The target was an N-acetyltransferase domain-containing protein from Enterobacterales.

Target sequence: MCSDSTVMLYRTTMSLSFFKLEPRHLKEIYEIRFSVTENRLHAHQIHYLQREQALEDICQGGGWICQVGDDYAGYGLGIYAPEPLIGGLFVKPEYQKQGIGTHLLNAIVQWFSDRGAETIMLTTDPGSNAEGFYQANGWVAEGSDAFGQRVMRKRLPRG

Starting antibody Fv, each chain numbered sequentially: VH: EVQLVQSGAEVKKPGSSVKVSCKASGGTFSDSPFSWVRQAPGQGLEWMGGIIPFPDFTNYAQKFQGRVTITADESTSTAYMELSSLRSEDTAVYYCARGDGKGFGFTALSWGQGTLVTVSS VL: NFMLTQPHSVSESPGKTVTISCTRSSGNIGNYDVYWYQQRPGSAPTTVIYRNDKRPSGVPDRFSGSIDSSSNSASLTISGLKTEDEADYYCQSTDQSRPKAVFGGGTKLTVL

All structures and effects on binding described here came from modelling and a computed interface score, not from experiment.

The first candidate, H:D31E/H:K102E/H:F104Y, ranked far worse than the starting design, which remained the incumbent (H: and L: mark the binder's heavy and light chains; target residues have no prefix). H:D31 had formed a salt bridge with R51, H:K102 had paired with E52 and made a backbone hydrogen bond to Q50, and H:F104 had rested against F34, I46 and L49. The variant could not be placed reliably. Reversing a charge beside E52 or adding a hydroxyl among hydrophobic residues may have hurt, but neither was tested alone.

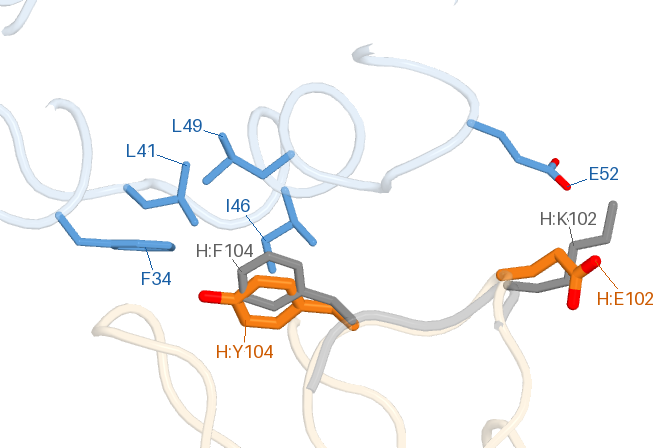
H:F104Y and H:K102E, with old side chains in gray, new ones in orange, and target F34, L41, I46, L49 and E52 in blue. Dashes in these pictures mark polar contacts in a single prediction; the text goes by what most predictions agree on, which may be fewer bonds.

H:G103A/L:P99L greatly reduced predicted binding. H:G103 had only grazed Q50, while L:P99 in CDR-L3 had lain against the F34 ring. Replacing glycine or proline alters the shapes a loop can adopt, but the resulting model was too uncertain to reveal a cause.

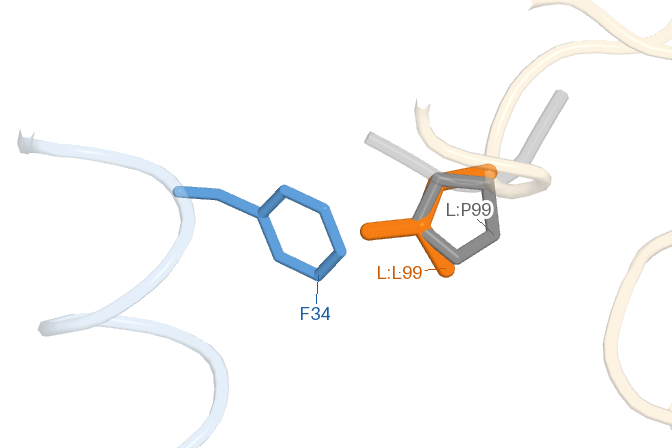
L:P99L beside target F34, overlaid on the incumbent's pose.

L:Q96L/L:R98N/L:P99D was far inferior by the score. In the incumbent, L:Q96 contacted L41 and I46, L:R98 formed a salt bridge with E31, and both L:R98 and L:P99 leaned on F34. No dependable complex emerged. Removing the positive charge and putting a carboxylate next to an aromatic ring plausibly made the loop a poorer match.

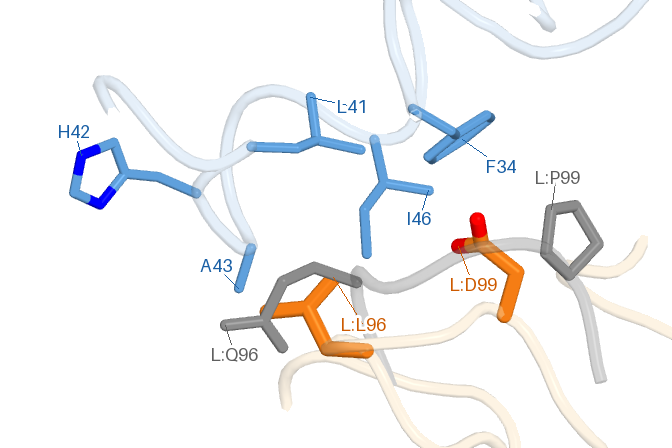
L:Q96L and L:P99D on the incumbent's pose, with target F34, L41, H42, A43 and I46.

H:P55A/L:D33Y was predicted to diminish binding sharply. H:P55 in CDR-H2 had nestled against the helical residues L26, K27 and Y30, whereas L:D33 had no consistent partner. Alanine would cover less of that helix and stiffen the loop less, although the variant's uncertain placement left this an inference.

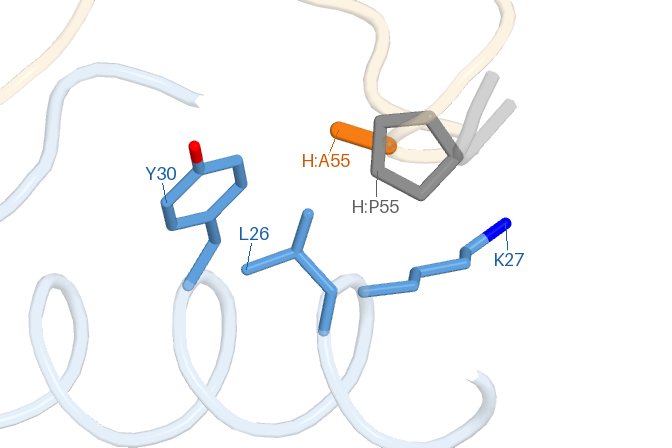
H:P55A on the incumbent's pose, near target L26, K27 and Y30.

With H:K102E/H:F104Y/L:R98I, the antibody was expected to be a much weaker binder. The changes removed the positive partners of both E52 and E31 and made the ring facing F34, I46 and L49 more polar. Lost charge pairing was a possible cause, but the new contacts could not be established.

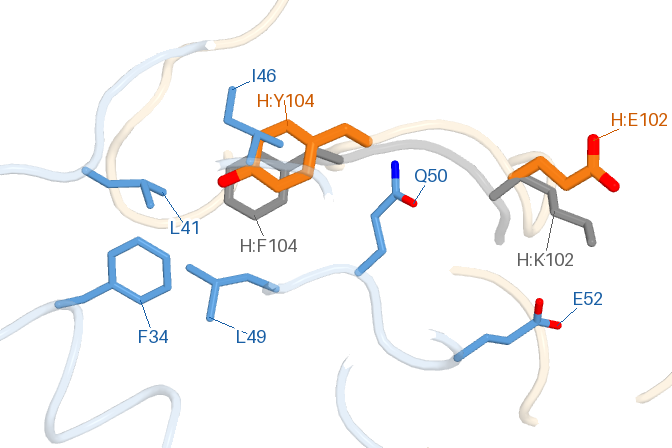
H:F104Y and H:K102E on the incumbent's pose, among target F34, I46, L49, Q50 and E52.

H:I52F/H:F104V ranked far worse. H:I52 had been at the margin of R51, and H:F104 had spanned F34, I46 and L49. Valine is hydrophobic but probably too short to cover that patch, and the larger ring at H:52 may have crowded its neighbours. The model was not reliable enough to distinguish these explanations.

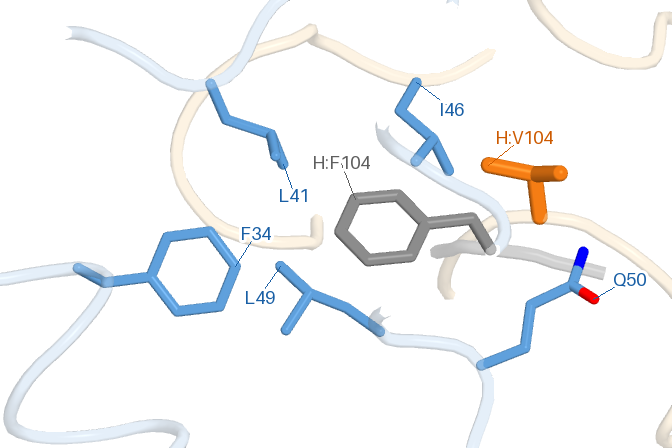
H:F104V on the incumbent's pose, facing target F34, L41, I46 and L49.

For H:D31N/H:D56Y/L:S97D, predicted binding was greatly reduced. H:D31 and H:D56 had formed salt bridges with R51 and K27, respectively, and L:S97 had skimmed F34. The candidate found no well-defined position on the target, perhaps because it removed acids facing basic residues while adding one near a hydrophobic surface.

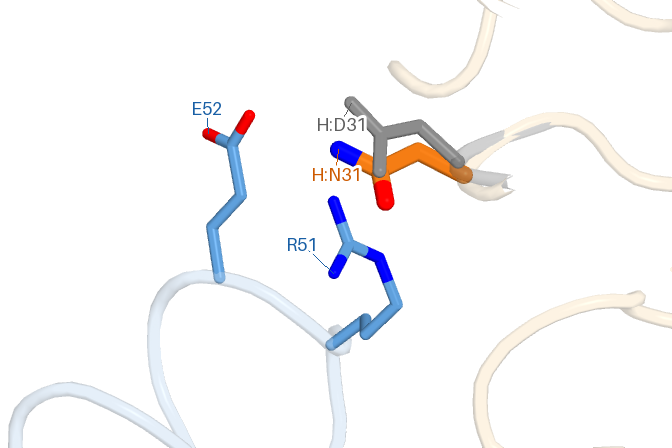
H:D31N on the incumbent's pose, beside target R51 and E52.

H:F54H/H:D56Y/L:P99Q was also far inferior by the score. H:F54 had made a nonpolar contact with L55, as had L:P99 with F34, and H:D56 had paired with K27. Histidine and glutamine are more polar, and tyrosine cannot form that salt bridge. Any of these could have mattered, since the modelled arrangement was unreliable.

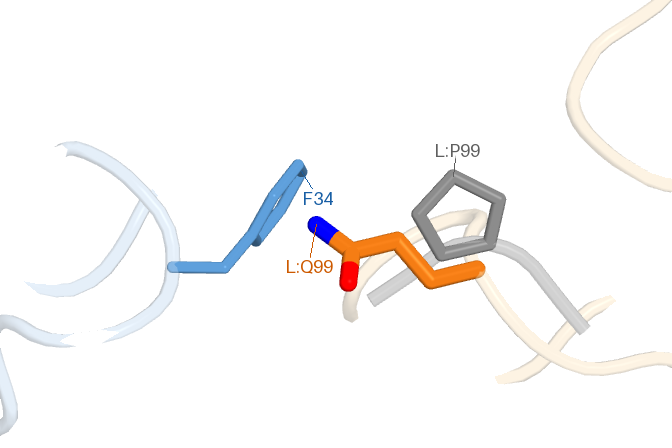
L:P99Q on the incumbent's pose, next to target F34.

H:G103A/L:Q96N/L:P99I improved predicted binding and became the incumbent. L:I99 kept the F34 contact with a branched hydrophobic side chain. H:A103 had no steady partner, and the shorter L:N96 gave up L41 and I46. Meanwhile, L:R98 settled against L41 and hydrogen-bonded to its backbone, and H:F57 reached E31. The hydrogen bond from H:K102 to Q50 disappeared, as did the close contacts of L:N31 with A43 and L:Y32 with I46. Shortening L:96 may have made room for the arginine, though no single change could be credited.

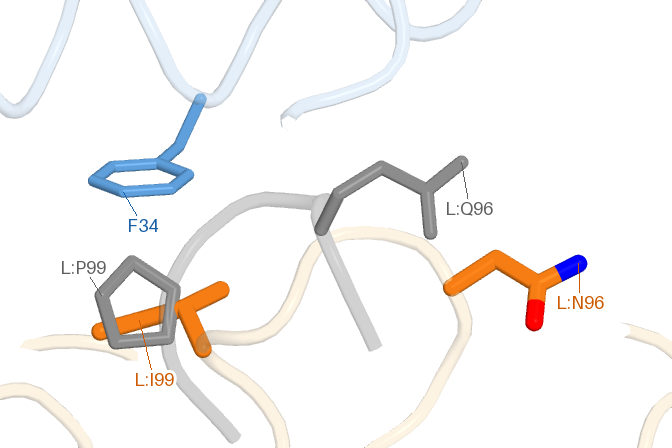
L:Q96N and L:P99I with target F34, the previous binder overlaid on the new pose.

H:F104T/L:R98M was predicted to diminish binding greatly. In the new incumbent, H:F104 touched Y30, F34 and I46, while L:R98 ran along L41, H42, A43 and I46. Threonine lacks the broad aromatic surface, and a methionine side chain cannot donate a hydrogen bond to the L41 backbone. Either loss might explain why no convincing complex was modelled.

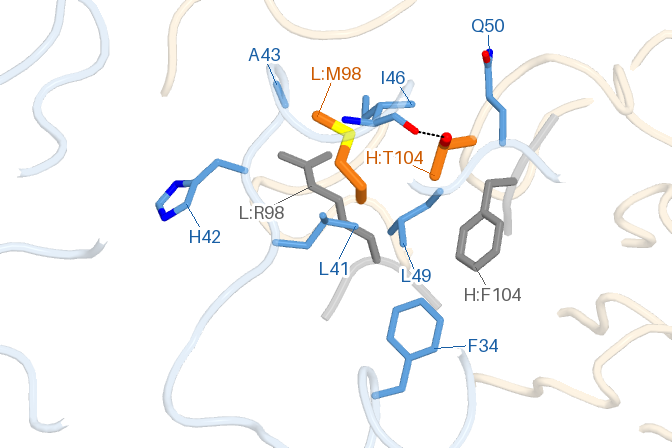
L:R98M and H:F104T among target F34, L41, H42, A43, I46 and L49.

H:T107S/L:N31D ranked better, and both changes were carried forward. Neither threonine nor serine at H:107 contacted the target consistently. L:N31 had brushed A43, and L:D31 had no steady contact in this model. The contacts did not explain the gain; an effect on loop shape or overall charge was possible.

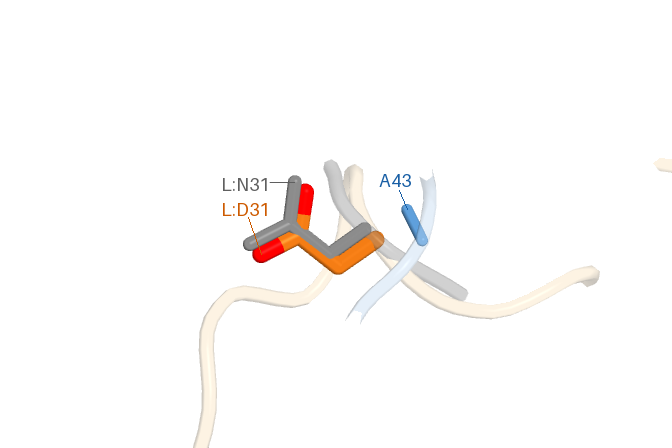
L:N31D near target A43.

H:P55Y/H:K102W was expected to give a much weaker binder. The antibody adopted a different orientation. Where H:P55 had fitted against L26, K27 and Y30, H:Y55 met Y30, F34, L49 and Q50 and hydrogen-bonded to the I46 backbone. H:W102 reached F34 and L41, whereas the lysine had merely grazed Q50. The bulky rings found hydrophobic partners, but apparently at the cost of a better overall arrangement.

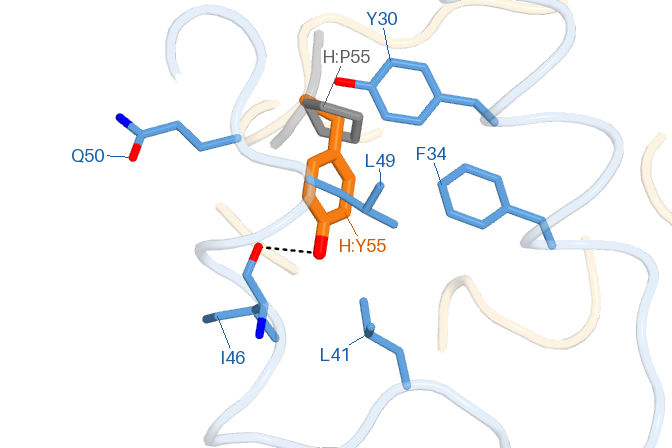
H:P55Y with target Y30, F34, I46, L49 and Q50, the incumbent overlaid on the new pose.

H:P55S/L:I99L sharply reduced predicted binding. Serine retained Y30 but let go of L26 and K27, while L:L99 still met F34. Nearby, H:F54 moved from L55 to Y30, and H:F57 lost Y30 and E31. New packing of H:D56 against K27 and H:F104 against L41 did not compensate. This suggested that proline helped position the aromatic residues of CDR-H2, although the leucine may have shared the blame.

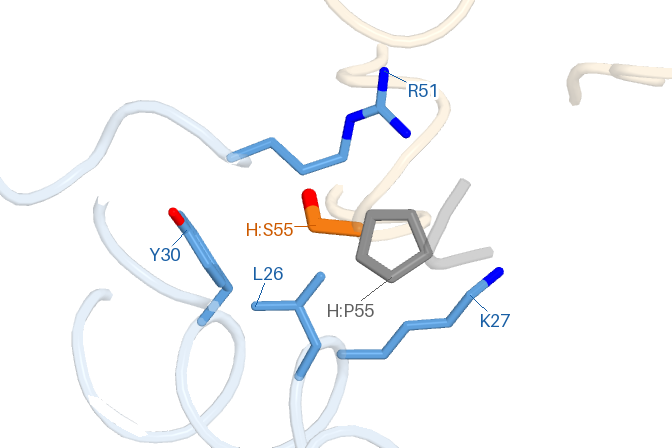
H:P55S beside target L26, K27, Y30 and R51.

H:P33L/H:P53V was predicted to boost binding, and this candidate took over as the incumbent. Neither proline had made a steady target contact. H:L33 only just reached R51, and H:V53 still had no partner. Direct contacts therefore explained little, but replacing these prolines may have let CDR-H1 and CDR-H2 settle more favorably around R51.

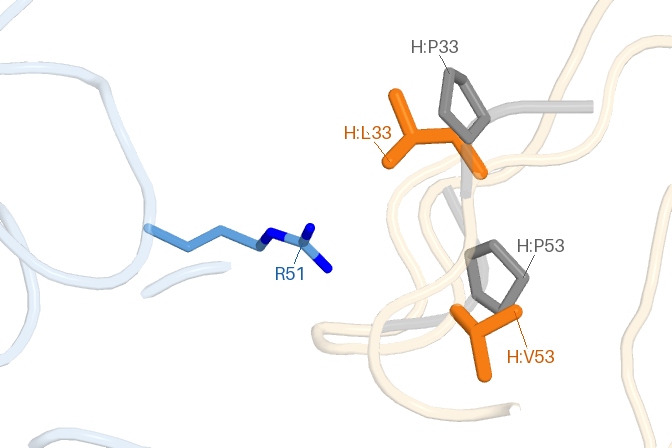
H:P33L and H:P53V with target R51.

H:D31E/H:F54I/L:R98L ranked far worse. H:D31 and H:F54 had both made backbone hydrogen bonds to R51, with the H:F54 ring covering L26 and L55. L:R98 had bonded to the L41 backbone and lain along L41, A43 and I46. The variant's placement was doubtful, but leucine could not reproduce arginine's reach or hydrogen bonding, and isoleucine may have fitted the ring's site poorly.

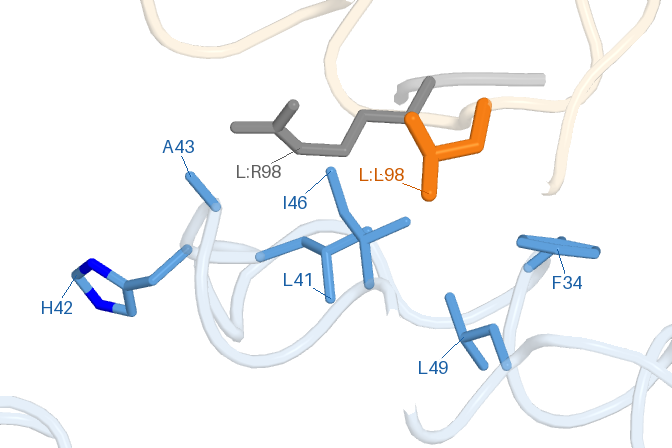
L:R98L among target F34, L41, H42, A43 and I46.

H:D56E/H:K102E/L:I99L was inferior by the score. The salt bridge from H:56 to K27 was lost, H:E102 lacked even the lysine's faint contact with Q50, and L:L99 stayed on F34. The binder shifted: H:D31 exchanged its backbone hydrogen bond to R51 for a salt bridge, H:I52 moved from R51 to F34, and H:F54 gained K27 but lost its bond to R51. Keeping the negative charge at H:56 was evidently not enough to preserve the pairing.

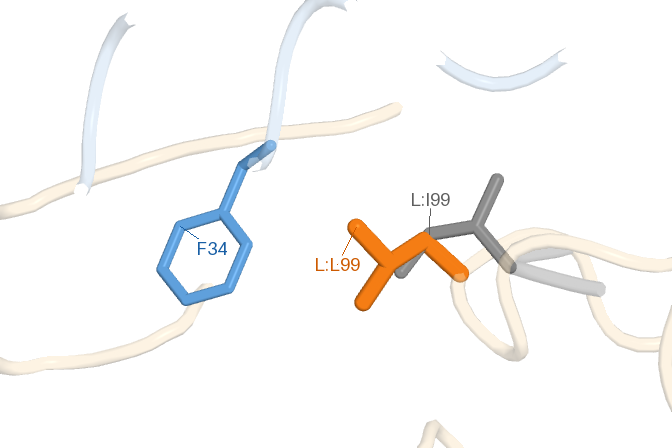
L:I99L beside target F34, the incumbent overlaid on the new pose.

With H:D56E/L:I99L, predicted binding was greatly reduced. H:E56 scarcely reached K27, with which aspartate had formed a salt bridge. Leucine maintained the F34 contact, but neighbouring L:R98 lost its packing against L41 and A43. Side-chain length or branching thus seemed to matter even in conservative changes. The preceding candidate differed only by H:K102E and lost less ground, so that charge reversal appeared helpful in this background, where the incumbent's lysine no longer paired with E52.

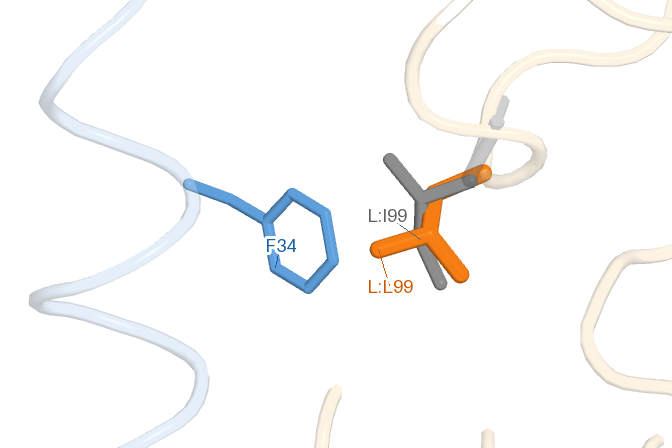
L:I99L against target F34.

The best design carried H:P33L/H:P53V/H:G103A/H:T107S and L:N31D/L:Q96N/L:P99I. It ranked far better than the start, and its interface was predicted with confidence.

Final sequences: VH: EVQLVQSGAEVKKPGSSVKVSCKASGGTFSDSLFSWVRQAPGQGLEWMGGIIVFPDFTNYAQKFQGRVTITADESTSTAYMELSSLRSEDTAVYYCARGDGKAFGFSALSWGQGTLVTVSS VL: NFMLTQPHSVSESPGKTVTISCTRSSGNIGDYDVYWYQQRPGSAPTTVIYRNDKRPSGVPDRFSGSIDSSSNSASLTISGLKTEDEADYYCQSTDNSRIKAVFGGGTKLTVL

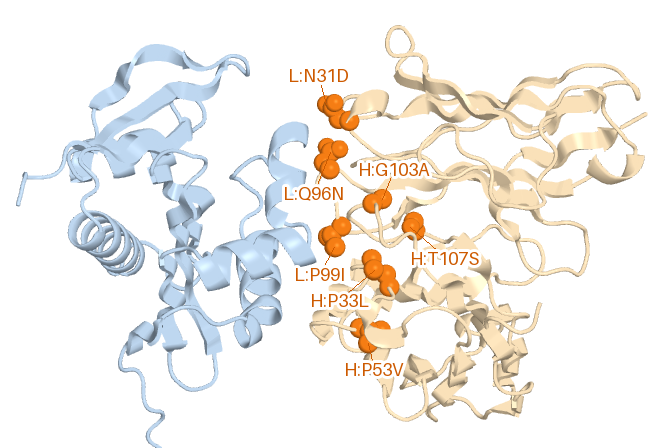
The final complex, with the target in pale blue, the binder in pale orange and side chains that differ from the start as orange spheres.

The predictions favored a binder that covered the target's hydrophobic helical surface with rings and branched side chains. H:F104 spanned Y30, F34, I46 and L49, and isoleucine at L:99 also met F34. In CDR-H2, the preferred residues were phenylalanine at H:54 against L26 and L55, proline at H:55 against L26, K27 and Y30, and phenylalanine at H:57 against Y30, E31 and F34.

Around this core, the models favored a short acid at H:56 for K27 and arginine at L:98 for the L41 backbone and the adjoining surface. R51 was held by backbone hydrogen bonds with H:D31 and H:F54 and by packing from H:I52, while L:D31 touched A43 in the final model.

The predictions argued against smaller or more polar residues at H:54 and H:104, against replacing H:P55, H:D56 or L:R98, and against leucine or polar residues at L:99, although each was tested only alongside other changes. Predicted gains came from candidates that preserved the core's chemistry and adjusted the loop residues around it.